User: What surface does this nanobody cover on its target, an OsmC family peroxiredoxin from Cytophagales?

Target: MKQHKAKAQWNGSLKEGNGEFETGRGNVKTGYSFASRFGDDTKATSPEELIGAAHAGCFSMFLSALVDKQNLKADYIKTNADVTLGETDGAPTILKIALTTEAKIPNMQDSDFQKLVKDAKTGCPVSKALASVPEITVSATLTE

Starting nanobody: EVQLVESGGGLVQAGGSLRLSCVASGIGSDLPFMAWYRQPPGNERDWVATILGGSTRYADSVKGRFTVSRDNAKNTLYLQMNSLEPEDTATYYCWDVILKIWGQGTLVTVSS

Model: It covers two helical phenylalanines, Phe34 and Phe38, the strand residues Leu85 and Leu95, and nearby loops carrying Lys15 and the stretch from Gly86 to Pro92. Numbering runs sequentially along each chain, without an antibody scheme. Every structure and every effect on binding here is a computational prediction, not a measurement.

User: In the binder's CDR1, Gly28 makes a backbone hydrogen bond to target Lys15. What does G28Q do?

Model: Predicted affinity decreases, so the starting design remains the running best. The variant has no reliable pose, which leaves no contacts to explain the loss.

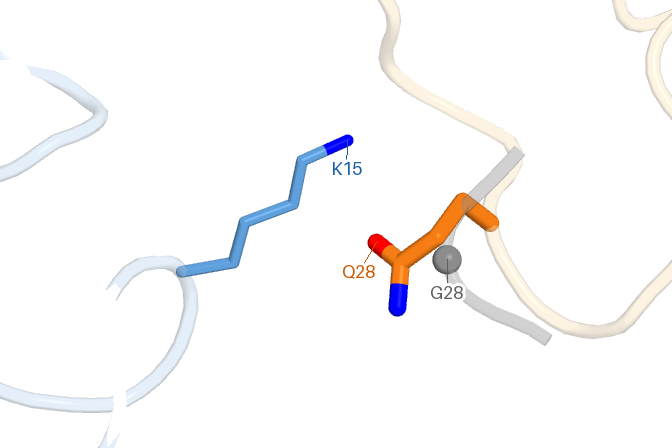
G28Q beside target Lys15, with the old side chain in gray, the new one in orange and the target in blue. The close-ups each come from a single predicted structure, whose polar contacts are dashed; the description keeps to bonds found in a majority of the models.

User: Binder Gly53 in CDR2 and Leu99 in CDR3 have no consistent partners on the target. What about G53N/L99D?

Model: This gives a predicted gain and becomes the running best. Asn53 rests against target Phe38 and Gly39, hydrogen bonding to the Gly39 backbone and to Asp40, while Asp99 forms a salt bridge with target Lys15. Elsewhere, binder Tyr37 now lies against target Glu87, and binder Asp30 loses its backbone hydrogen bond to Lys15. Both new side chains plausibly help by finding polar partners, but their contributions cannot be separated.

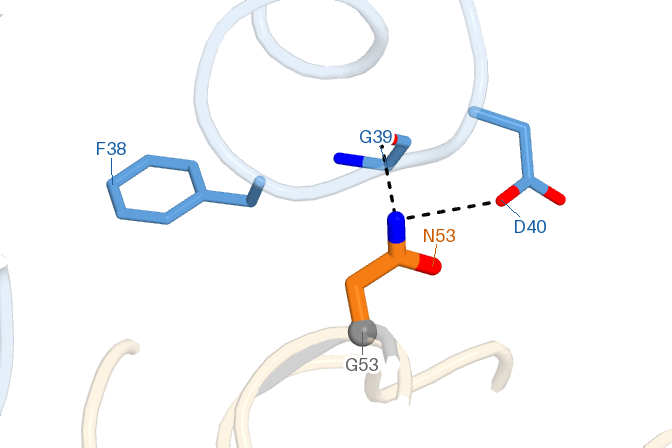
G53N with target Phe38, Gly39 and Asp40.

User: And S29A/T50W? Binder Ser29 makes no regular contact, while Thr50 in CDR2 hydrogen bonds to target Glu87.

Model: Predicted affinity is about the same, and neither mutation is kept. Ala29 is also unengaged. Trp50 gives up the hydrogen bond and lies against target Gly86, Glu87 and Leu95, so added packing may offset the lost polar contact.

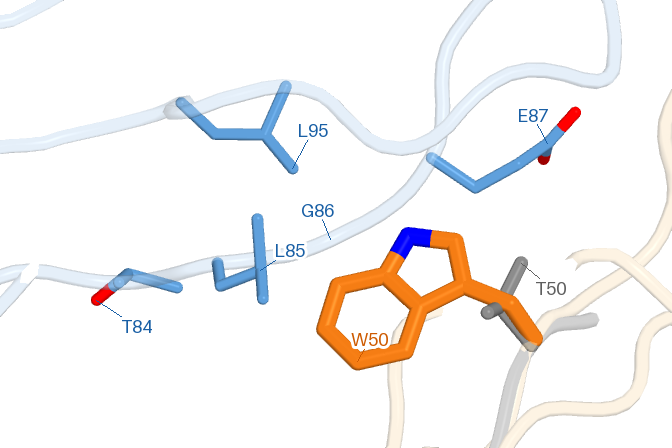
T50W with target Thr84, Leu85, Gly86, Glu87 and Leu95.

User: Pro32 in CDR1 sits against target Phe34 and Phe38. How does P32L fare?

Model: It brings a large predicted loss and is dropped. The variant cannot be placed with confidence. Leucine is hydrophobic, as aromatic partners generally prefer, but it may reach too far for this space.

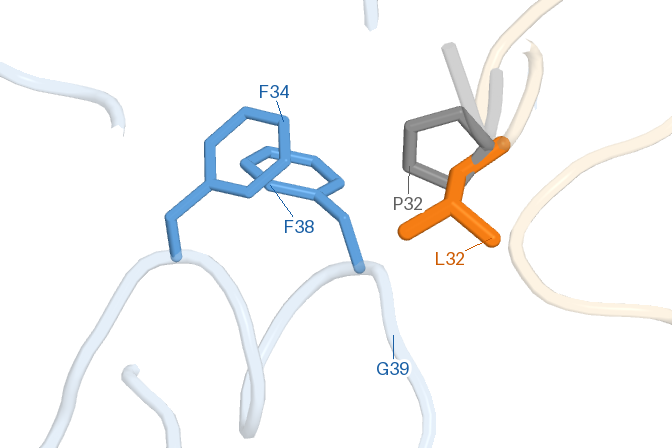
P32L laid onto the earlier design's pose, with target Phe34, Phe38 and Gly39.

User: In the running best, binder Asp30 has no stable target contact. What happens with D30E?

Model: The prediction hardly moves, so Asp30 stays. Glu30 finds no lasting partner either, suggesting that a longer reach for the same charge adds little here.

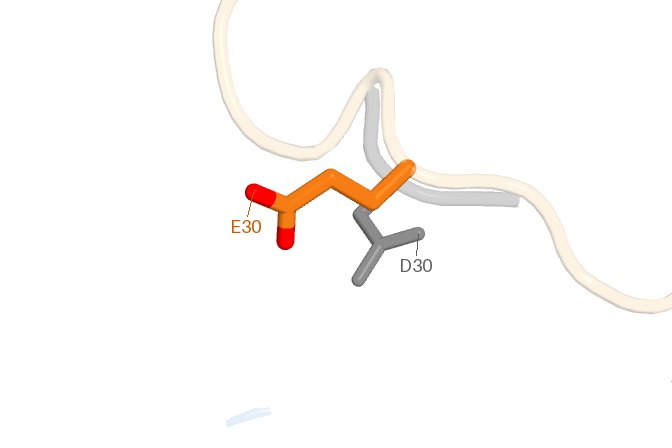
D30E, with no target residue close enough to be drawn.

User: What does P32A do to binder Pro32's contact with the two target phenylalanines?

Model: Predicted affinity decreases sharply, and proline is retained. No dependable pose emerges. Alanine's lone methyl group may offer the rings too little surface.

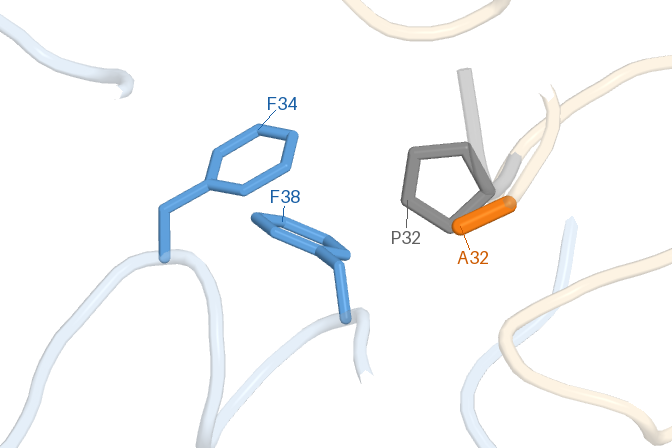
P32A laid onto the earlier design's pose, with target Phe34 and Phe38.

User: Ile98 in CDR3 also touches target Phe34 and Phe38. What about I98V?

Model: Predicted affinity holds roughly level, and the running best keeps Ile98. Val98 still reaches both rings, so the carbon it lacks seems to contribute little.

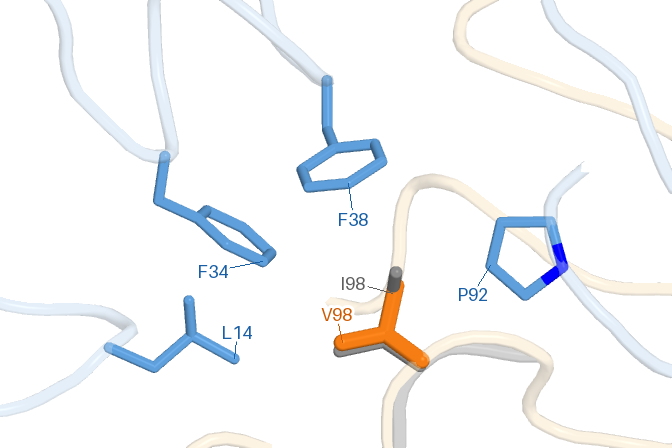
I98V with target Leu14, Phe34, Phe38 and Pro92.

User: What comes of G28Q/D30E? Binder Gly28 has its backbone hydrogen bond to target Lys15, and Asp30 is unengaged.

Model: There is no clear predicted change, and the pair is not carried forward. Gln28 makes no persistent contact, and Glu30 sits near target Asp40, a like charge. Neither looks helpful, so the contacts don't explain why G28Q is tolerated here. The background now includes Asn53 and Asp99, which might make the Gly28 bond less important.

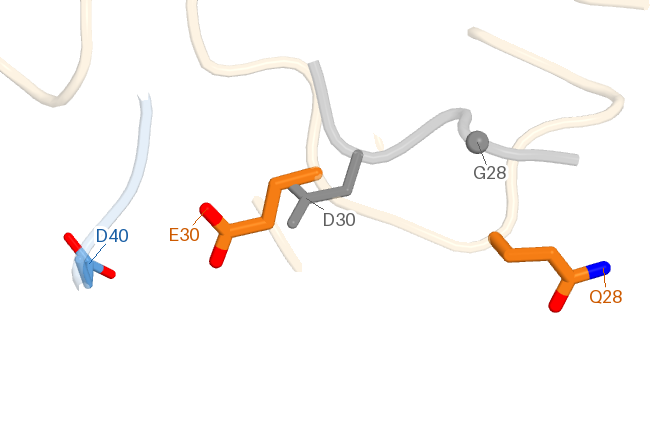
G28Q/D30E near target Asp40, with the old binder laid onto the new pose.

User: How about I98L, where the binder's isoleucine meets target Phe34 and Phe38?

Model: Predicted affinity increases, and Leu98 joins Asn53 and Asp99 in the running best. It touches the same two rings, so no new partner accounts for the gain. Leucine has the same size as isoleucine but branches farther from the backbone, which may fit the rings better.

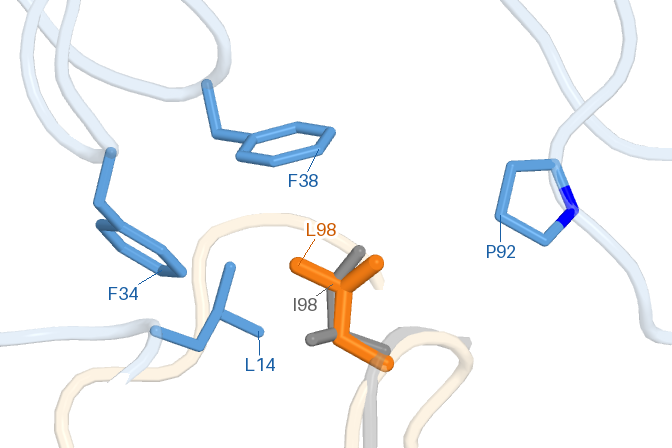
I98L with target Leu14, Phe34, Phe38 and Pro92.

User: With binder Leu98 now on those rings, what does L98F do?

Model: The predicted loss is large, and Leu98 stays. There is no trustworthy pose for the variant. Aromatic rings can pack well together, but a site that accepts valine, isoleucine and leucine may lack room for a rigid phenyl group.

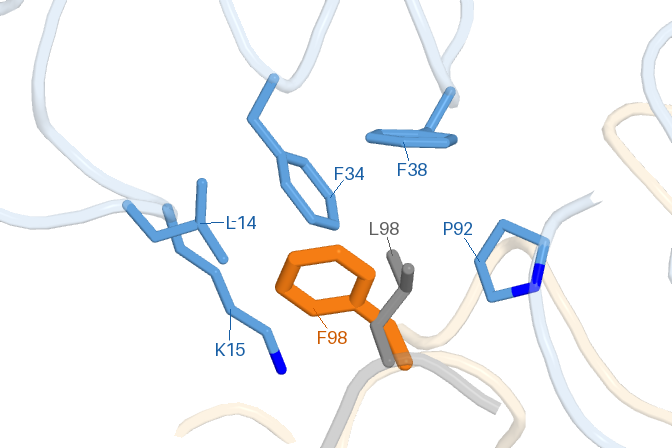
L98F with target Leu14, Lys15, Phe34, Phe38 and Pro92.

User: Binder Pro32 still rests on target Phe34 and Phe38. What about P32V?

Model: A predicted gain makes this the running best. Val32 contacts both rings, and binder Asp30 regains a salt bridge with target Lys15. Valine is close to proline in size, so it plausibly fills a space that alanine underfills and leucine crowds, while perhaps letting the loop adjust. Those two variants have Ile98 rather than Leu98, however, so the comparison is imperfect.

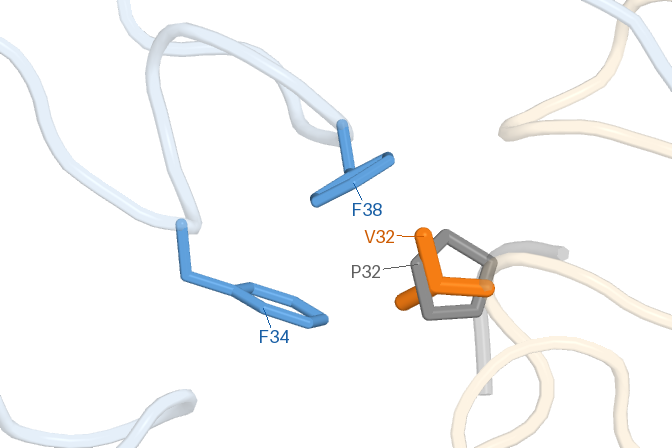
P32V with target Phe34 and Phe38.

User: Phe33 in CDR1 lies against target Phe38, Gly86, Glu87 and Pro92. What is the effect of F33Y?

Model: Predicted affinity decreases steeply, so Phe33 is kept. Tyr33 still touches Phe38, Gly86 and Pro92, trades Glu87 for Leu85, and hydrogen bonds to the Gly86 backbone. These contacts don't readily explain so large a loss. Burying the hydroxyl, or shifting the ring to accommodate it, may cost more than the new bond returns.

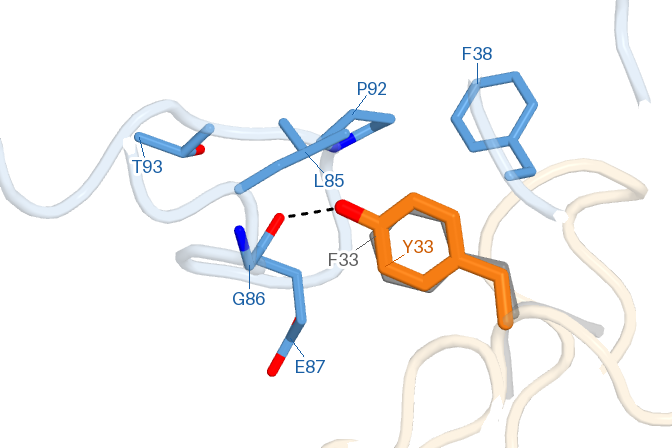
F33Y with target Phe38, Leu85, Gly86, Glu87, Pro92 and Thr93.

User: Leu52 in CDR2 spans target Phe38 and Leu85. How does L52M compare?

Model: It shows a predicted loss and is set aside. Met52 keeps Leu85 but loses Phe38. Leucine's forked end probably bridges the two better than a flexible, unbranched chain.

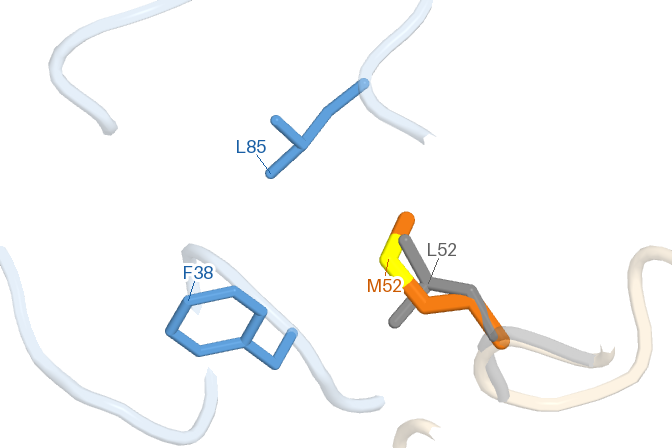
L52M with target Phe38 and Leu85.

User: Binder Asn53 touches target Gly39 and hydrogen bonds to its backbone and to Asp40. What about N53M?

Model: Predicted affinity decreases greatly, leaving Asn53 in place. The pose is uncertain, but methionine cannot replace the amide's hydrogen bonds. Since the starting glycine permits a pose without them, nonpolar bulk beside this polar loop may be a further cost.

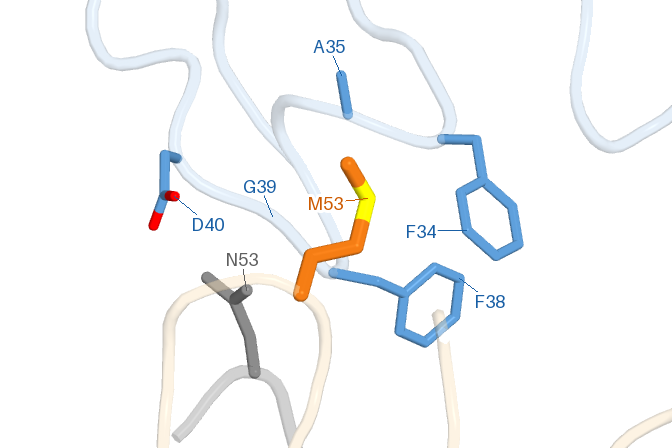
N53M with target Phe34, Ala35, Phe38, Gly39 and Asp40.

User: And F33V/N53I? Binder Phe33 covers target Phe38, Gly86, Glu87 and Pro92, while Asn53 bonds to Gly39 and Asp40.

Model: Together they produce a large predicted loss, and neither is adopted. No convincing pose is found. Valine probably gives up much of the ring's packing, and isoleucine lacks the amide, but the loss cannot be assigned to either alone.

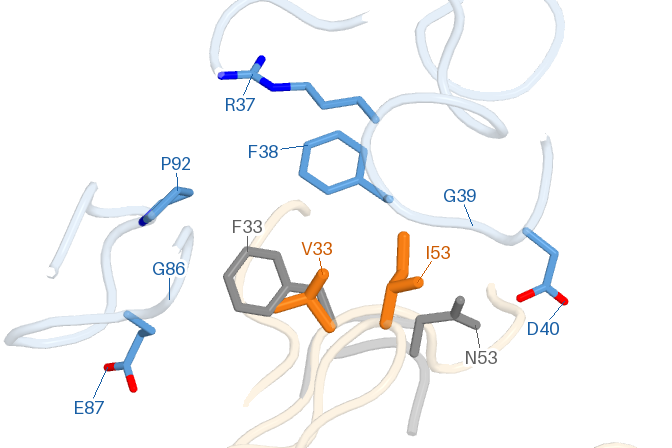
F33V/N53I laid onto the earlier design's pose, with target Arg37, Phe38, Gly39, Asp40, Gly86, Glu87 and Pro92.

User: Which design is best overall?

Model: The one carrying P32V/G53N/I98L/L99D. Its predicted affinity is far above the starting design's, and its modelled interface is moderately confident.

Final nanobody: EVQLVESGGGLVQAGGSLRLSCVASGIGSDLVFMAWYRQPPGNERDWVATILNGSTRYADSVKGRFTVSRDNAKNTLYLQMNSLEPEDTATYYCWDVLDKIWGQGTLVTVSS

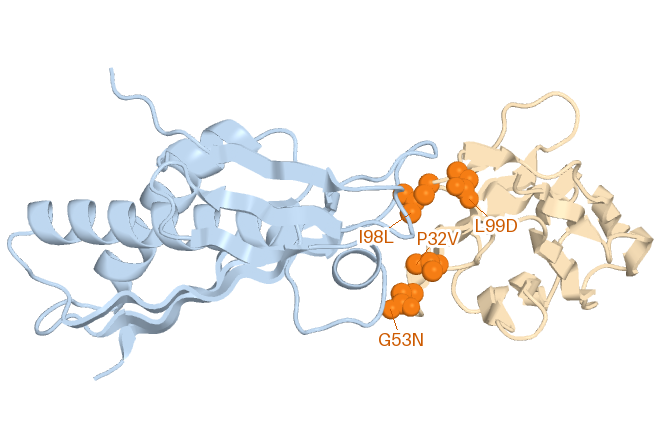
The whole final complex, with the target in pale blue, the binder in pale orange and the side chains that differ from the start as orange spheres.

User: So what does this target want from a binder?

Model: The predictions favor closely fitted hydrophobic side chains around target Phe34 and Phe38: compact valine at binder position 32, phenylalanine at 33, and leucine at 52 and 98. Around that patch they favor polar partners, with Asn53 meeting target Gly39 and Asp40, and Asp99 meeting Lys15, though these two are only introduced together.

Binder Tyr37, Trp47 and Thr50 hydrogen bond to target Glu87, and Tyr37 and Trp95 to the Gly90 backbone. Of these, only position 50 is varied, and it tolerates tryptophan alongside S29A.

The predictions argue against alanine or leucine at 32, a ring hydroxyl at 33, methionine at 52, nonpolar bulk at 53 and phenylalanine at 98. On the aromatic patch, being hydrophobic appears insufficient unless the size and shape also fit.